Biochemist: How does a small protein cover a surface where oily side chains lie among charged groups and exposed backbone? The target is a HigA family addiction module antidote protein, and the design is a 64-residue minibinder.

Target: MINLVDPVHPGVFIREMFMEPFEISAADLSEKLHVSPSTLSRVLNGKADLSVEMALRLSRVLGRSAESWINMQTQYSLNASRKSPNVIKELDELVPIF

Starting binder: MVFTIKEIIKAFAKDLLELLKGIKDPKQREKFAKAFAKFFKRHYGEKNLKKLKKEVKKLEKELQ

Predicted starting complex, target first:
Amino acid sequence: MINLVDPVHPGVFIREMFMEPFEISAADLSEKLHVSPSTLSRVLNGKADLSVEMALRLSRVLGRSAESWINMQTQYSLNASRKSPNVIKELDELVPIF
Amino acid sequence: MVFTIKEIIKAFAKDLLELLKGIKDPKQREKFAKAFAKFFKRHYGEKNLKKLKKEVKKLEKELQ
């Protein structure tokens, strides 16, 4: 049986996999990433997508490839958008060329 | 179907092995592995965590 699941937002992964187990504060992480606390907060709380630049910074500070970070964000965003009623309505108006 | 659990498991298994590969201290590696298992169980359940562990072992054999 195929189980459909919701991908996790990168902010949840960062908080639960790195910050909580290793007691890394948002202040410490934003300082090490050289980003503003508000920029980091939006990503951590799922209020902003993880940008390519943030993915590169995360790869240096926390590890994993930048591609892995981007893929996680893309999976989350595609899943969320495909389930959005407004997005579905707009997409249903599109006509295939082929 | 947007994302299957099989696709998620394969992606996370690869990510876990890459993350652990970059950690030289055995104690830190174990701490990351335990944190990853806790995270995965929380979001995808124990049944899927067992499948993840099988996929990780499969990938480890392929790297030998």

Structural biologist: Burying nonpolar surface generally pays, while polar groups that lose water need new partners. Every verdict on binding here comes from assessing predicted interfaces, so both structures and outcomes are computed rather than measured.

Biochemist: Each round alters the best binder so far, called the reference. What do the substitutions V2L and K31I do?

Structural biologist: Val2, in the binder's opening loop, touches target Asn79; Lys31, in helix 2, meets target Phe22 and hydrogen-bonds to Pro21's backbone. The pair ranks better and becomes the reference. Leu2 now contacts target Leu4, and Ile31 rests against Pro21 and Phe22. Both plausibly suit these nonpolar neighbours, though their contributions cannot be separated.

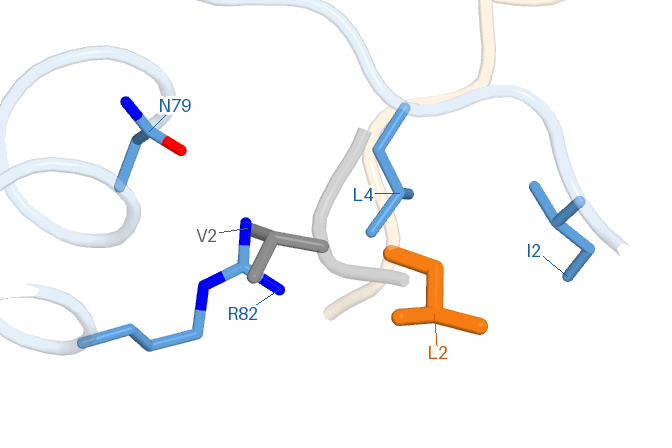
V2L near target Leu4 and Asn79, with the old side chain gray, the new one orange and target residues blue. The close-ups each come from a single predicted structure, whose polar contacts are dashed; the text goes by what most predictions agree on, which may be fewer bonds.

Biochemist: What about F3I with F36Y?

Structural biologist: Phe3, in the loop, lies against target Pro7 and Gln75; Phe36, in helix 2, against target Phe13 and Met17. Predicted binding is reduced. Tyr36 keeps both partners, but Ile3 loses Pro7, and binder Phe12 leaves target Met72. Looser packing or an awkwardly buried hydroxyl could be responsible.

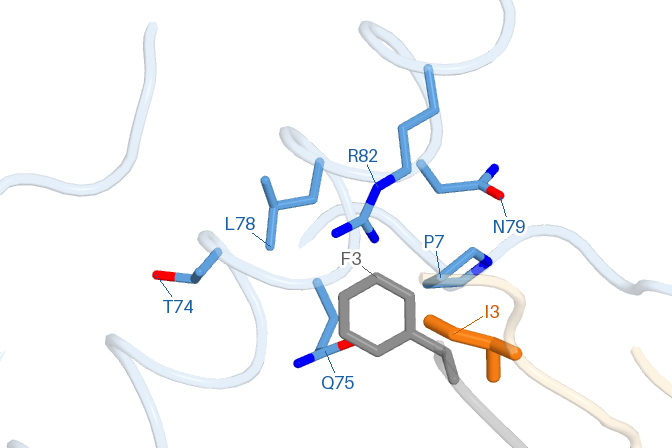
F3I near target Pro7 and Gln75.

Biochemist: And I8V with F39Y?

Structural biologist: Ile8, in helix 1, touches target Val5; Phe39, in helix 2, spans target Val8, Phe13, Glu16 and Met17. Predicted binding is essentially unchanged, so the reference stays. The new valine only grazes Val5, and some packing lapses elsewhere. Tyr39 loses target Val8 but keeps the rest, suggesting that the retained ring suffices.

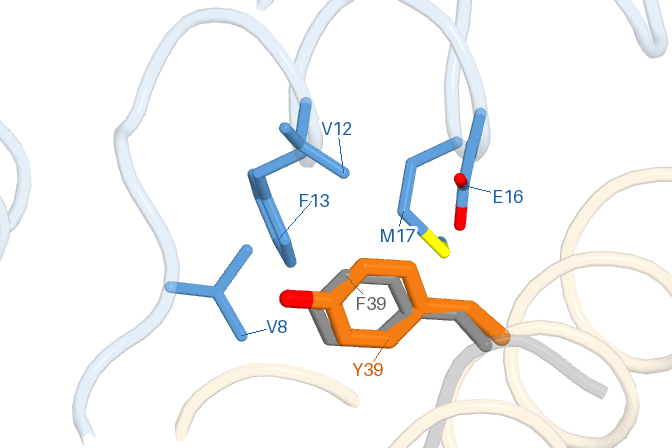
F39Y beside target Val8, Phe13, Glu16 and Met17.

Biochemist: Suppose F39Y comes with F36R?

Structural biologist: The two original rings share target Phe13 and Met17. This design ranks far worse, with no reliable placement on the target. Since Tyr39 is tolerated in the previous round, a charge at the nonpolar position 36 is the likelier cause.

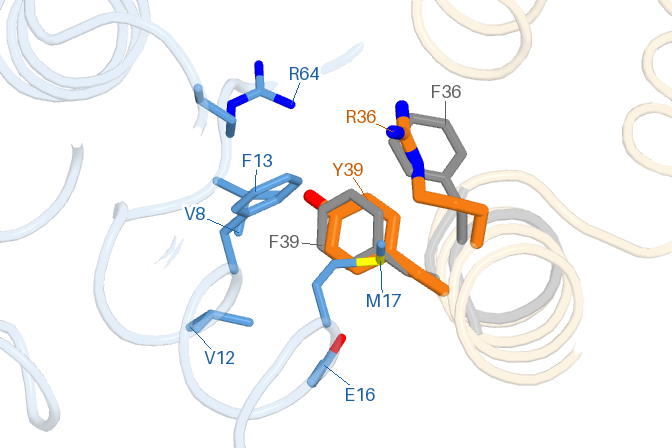
F39Y and F36R near target Phe13, Met17 and Arg64.

Biochemist: How do L2Q and E18Y fare?

Structural biologist: Leu2 contacts target Leu4, while Glu18, in helix 1, only brushes target Ser65 and Ser68. The pair is predicted to be harmless, but is not kept. Gln2 still meets Leu4 and Tyr18 reaches target Arg64, while binder Phe36 loses target Phe13. Both edited positions seem permissive.

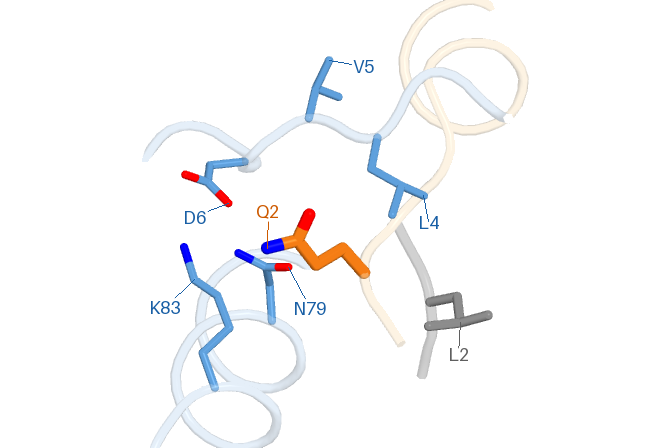
L2Q near target Leu4 and Asn79, with the old binder laid onto the new pose.

Biochemist: What happens with D15F and R42K?

Structural biologist: Asp15, in helix 1, forms a salt bridge with target Arg64 and a hydrogen bond to Ser68. Arg42, in helix 2, pairs with target Glu16. The modelled interaction gets weaker. Lys42 preserves its salt bridge, whereas Phe15 trades both polar links for contact with target Phe13 and Arg64. That trade probably costs, as may packing lost by binder Phe12 and Phe36.

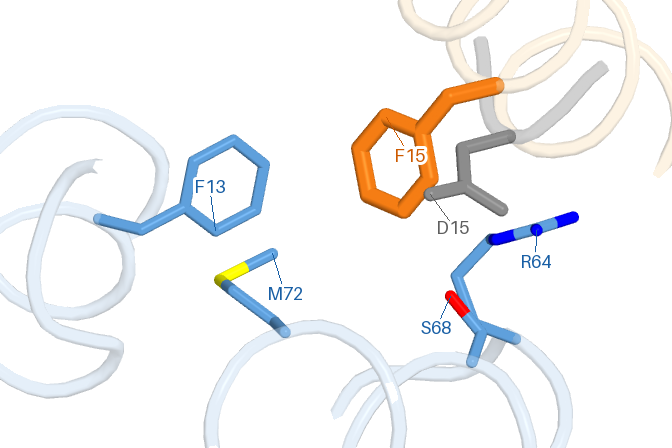
D15F among target Phe13, Arg64, Ser68 and Met72.

Biochemist: And F32W with F39L?

Structural biologist: Phe32, in helix 2, sits against target Met17, Phe18 and Phe22, next to the patch under Phe39. Predicted binding is greatly reduced. Trp32 keeps those partners, but Leu39 loses target Val8, and binder Phe12 and Phe36 both leave target Phe13. The altered shapes may disrupt the whole nonpolar cluster.

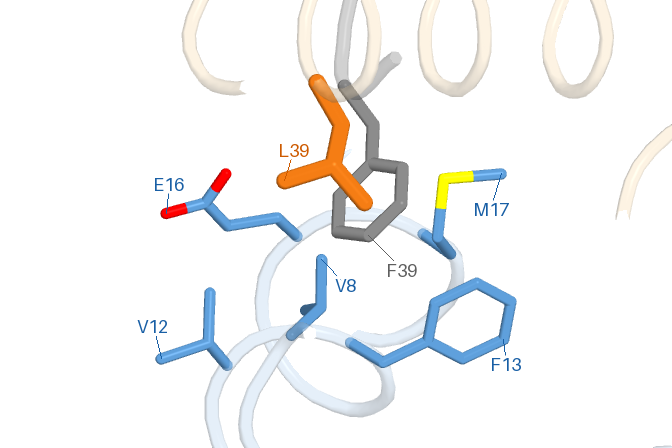
F39L beside target Val8, Phe13 and Met17.

Biochemist: What of F3A and F39N?

Structural biologist: Phe3 covers target Pro7 and Gln75, and Phe39 the patch around target Phe13. Replacing both is predicted to be severely damaging. No dependable bound arrangement emerges, so I can only infer that too much nonpolar surface is removed.

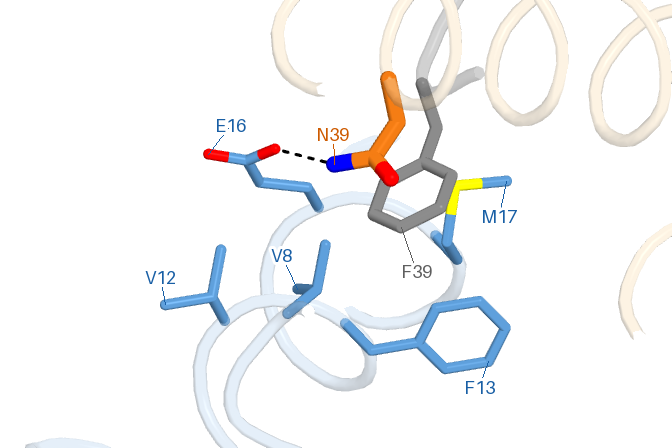
F39N with target Val8, Phe13, Glu16 and Met17.

Biochemist: How about E18V with F32E?

Structural biologist: Glu18 hardly reaches the target, while Phe32 meets target Met17, Phe18 and Phe22. The modelled interaction gets much weaker. Val18 finds no lasting partner, and Glu32 retains only Phe22. A carboxylate on this oily patch is the probable problem.

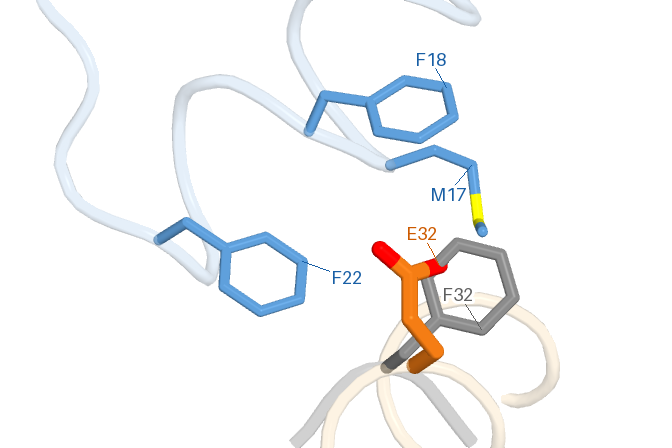
F32E facing target Met17, Phe18 and Phe22.

Biochemist: And F3Q with F39V?

Structural biologist: These again replace the rings on target Pro7 and around target Phe13. The design ranks far worse. Gln3 merely skims the surface, Val39 loses target Val8 and Phe13, and binder His43 loses its hydrogen bond to target Glu16. Valine may be too short, though either substitution could dominate.

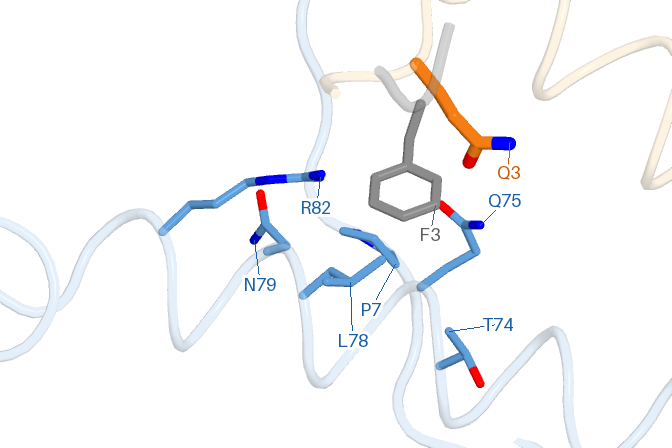
F3Q near target Pro7 and Gln75.

Biochemist: What do L19Y and F39I give?

Structural biologist: Leu19, in helix 1, touches target Phe18, Gly63 and Arg64; Phe39 covers its patch around target Phe13. The pair is predicted to be harmful. Tyr19 adds a hydrogen bond to target Leu62's backbone, and Ile39 adds target Val12. However, binder Ile5 loses its backbone bond to target Asn3, and binder Thr4 and Phe12 lose packing. Local gains may come at the expense of overall fit.

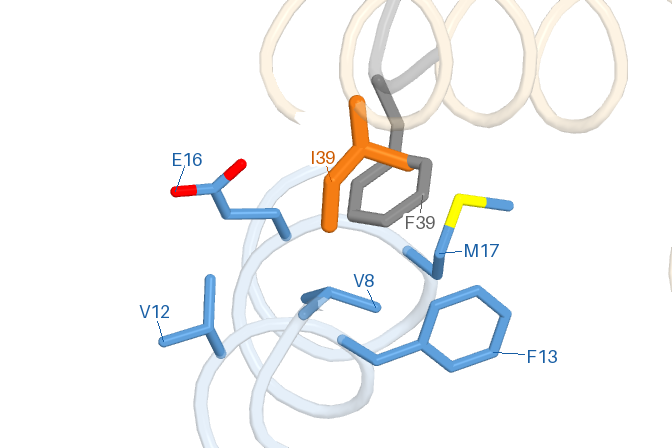
F39I beside target Val8, Val12 and Phe13.

Biochemist: What about M1S and F3T?

Structural biologist: Met1, at the binder's tip, grazes target Leu78 and Arg82; Phe3 rests on target Pro7 and Gln75. Predicted binding is improved, and both substitutions enter the reference. Ser1's backbone hydrogen-bonds to Arg82. Thr3 keeps Pro7, hydrogen-bonds to Gln75 and pairs backbones with target Val5. These polar links plausibly make up for the ring.

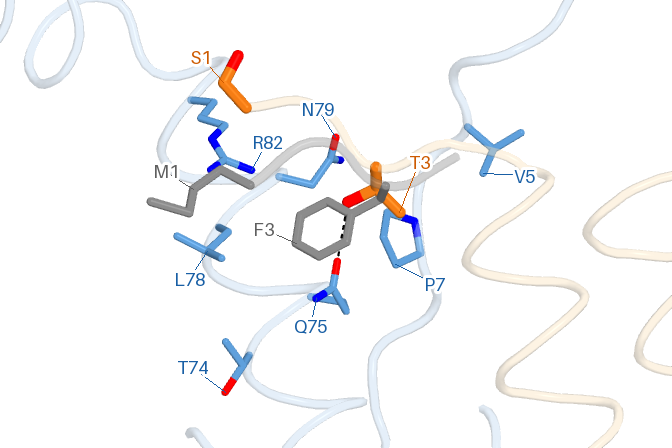
F3T and M1S near target Val5, Pro7, Gln75 and Arg82.

Biochemist: And T3K with F36K?

Structural biologist: Thr3 makes the contacts just described, and Phe36 touches target Met17. The modelled interaction gets far weaker. Lys3 keeps only the backbone bond. Lys36 still reaches Met17 but lies near target Arg64, while binder Phe12 loses target Phe13 and Met72. Repulsion between positive charges and lost packing probably both contribute.

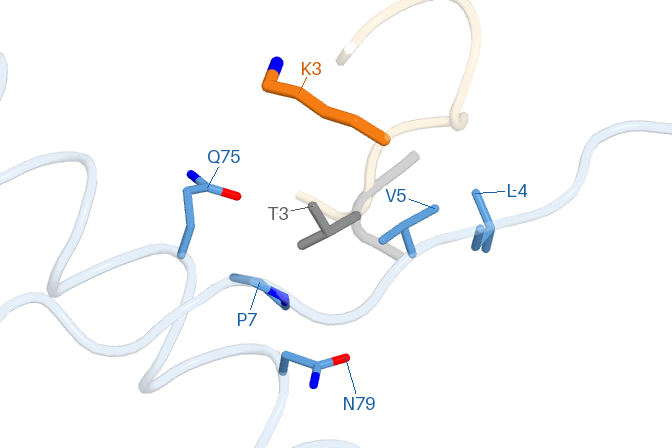
T3K near target Val5, Pro7 and Gln75.

Biochemist: How do L19A and F39Y compare with the reference?

Structural biologist: Leu19 contacts target Phe18, Gly63 and Arg64, and Phe39 the patch around target Phe13. The variant ranks worse. Tyr39 keeps the ring's partners, but Ala19 scarcely reaches Arg64, and binder Thr3 and Ile5 lose contacts. Given tyrosine's earlier tolerance, shortening Leu19 is the likelier cause.

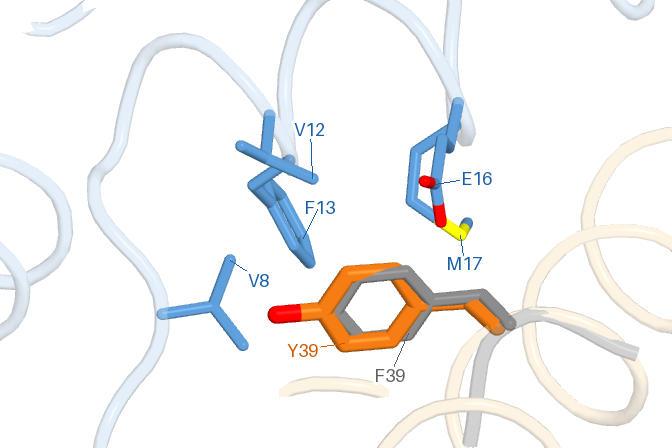
F39Y beside target Val8, Phe13, Glu16 and Met17.

Biochemist: What comes of F32M and L52V?

Structural biologist: Phe32 meets target Met17, Phe18 and Phe22; Leu52, in helix 3, has no persistent target contact. The pair is predicted to be advantageous and is carried forward. Met32 keeps Phe18 and Phe22, while Val52 stays off the interface. Methionine's flexibility might help, but the contacts do not explain the gain.

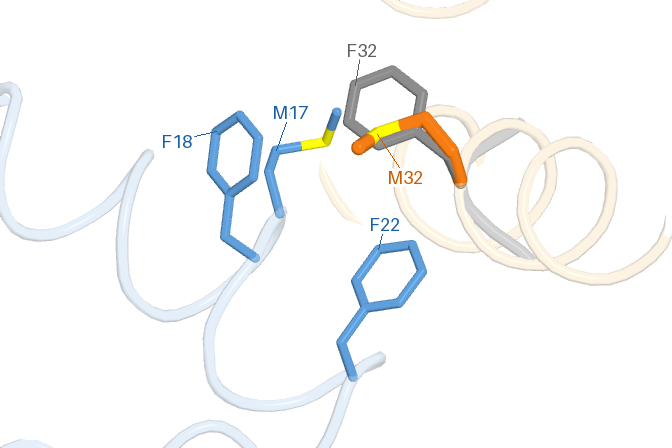
F32M facing target Met17, Phe18 and Phe22.

Biochemist: And F36K with R42K?

Structural biologist: Phe36 touches target Met17; Arg42 lies along target Glu16 and pairs with its charge. Predicted binding is sharply reduced. Lys42 keeps the salt bridge, but Lys36 again approaches target Arg64, and binder Phe12 again loses target Phe13 and Met72. The recurrence points to positive charge at position 36, although no round changes it alone.

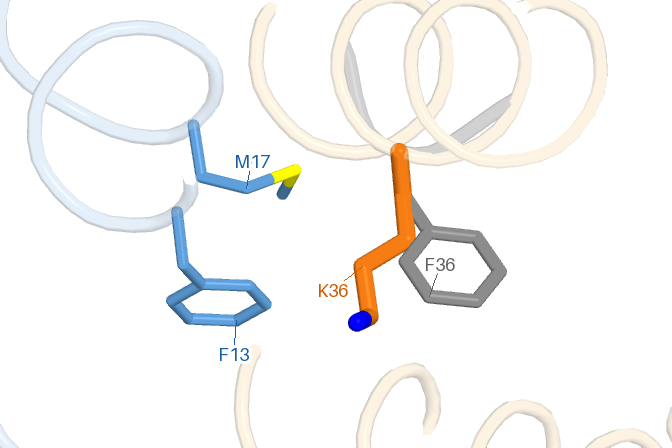
F36K beside target Phe13 and Met17.

Biochemist: Which design is best overall?

Structural biologist: The one carrying M1S, V2L, F3T, K31I, F32M and L52V. It ranks far better than the start, and its interface is confidently predicted.

Final binder: SLTTIKEIIKAFAKDLLELLKGIKDPKQREIMAKAFAKFFKRHYGEKNLKKVKKEVKKLEKELQ

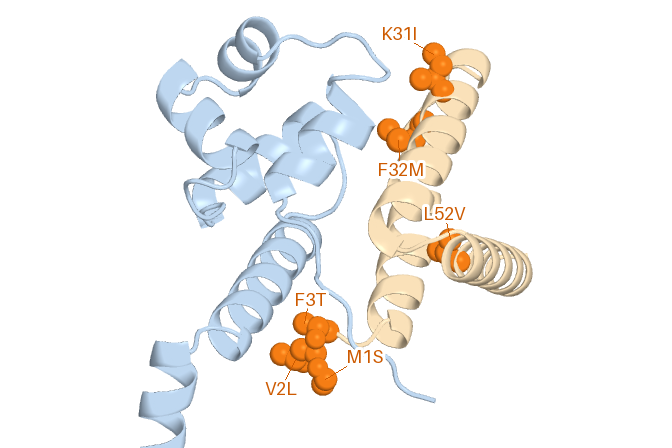
The whole final complex, with the target pale blue, the binder pale orange and side chains that differ from the start as orange spheres.

Biochemist: So what does this target want from a binder?

Structural biologist: The predictions favor a nonpolar centre with polar partners around it, though paired substitutions leave individual roles uncertain. Binder Phe12, Phe36 and Phe39 together cover target Val8, Phe13, Met17 and Met72, with tyrosine apparently tolerated at 39. Binder Leu19, Ile31 and Met32 cover target Phe18, Pro21 and Phe22, so position 32 seems to need a nonpolar side chain but not a ring.

At the edges, they favor binder Asp15 against target Arg64 and Ser68, and binder Arg42 and His43 against target Glu16. Binder Thr3 and Ile5 pair backbones with target Val5 and Asn3. The hydrogen bonds to target Arg82 and Gln75 do not persist in the final model, so they look less dependable.

The predictions argue against positive charge at binder position 36, negative charge at 32, a nonaromatic residue at 39, shortening Leu19, or exchanging Asp15's polar links for bulk.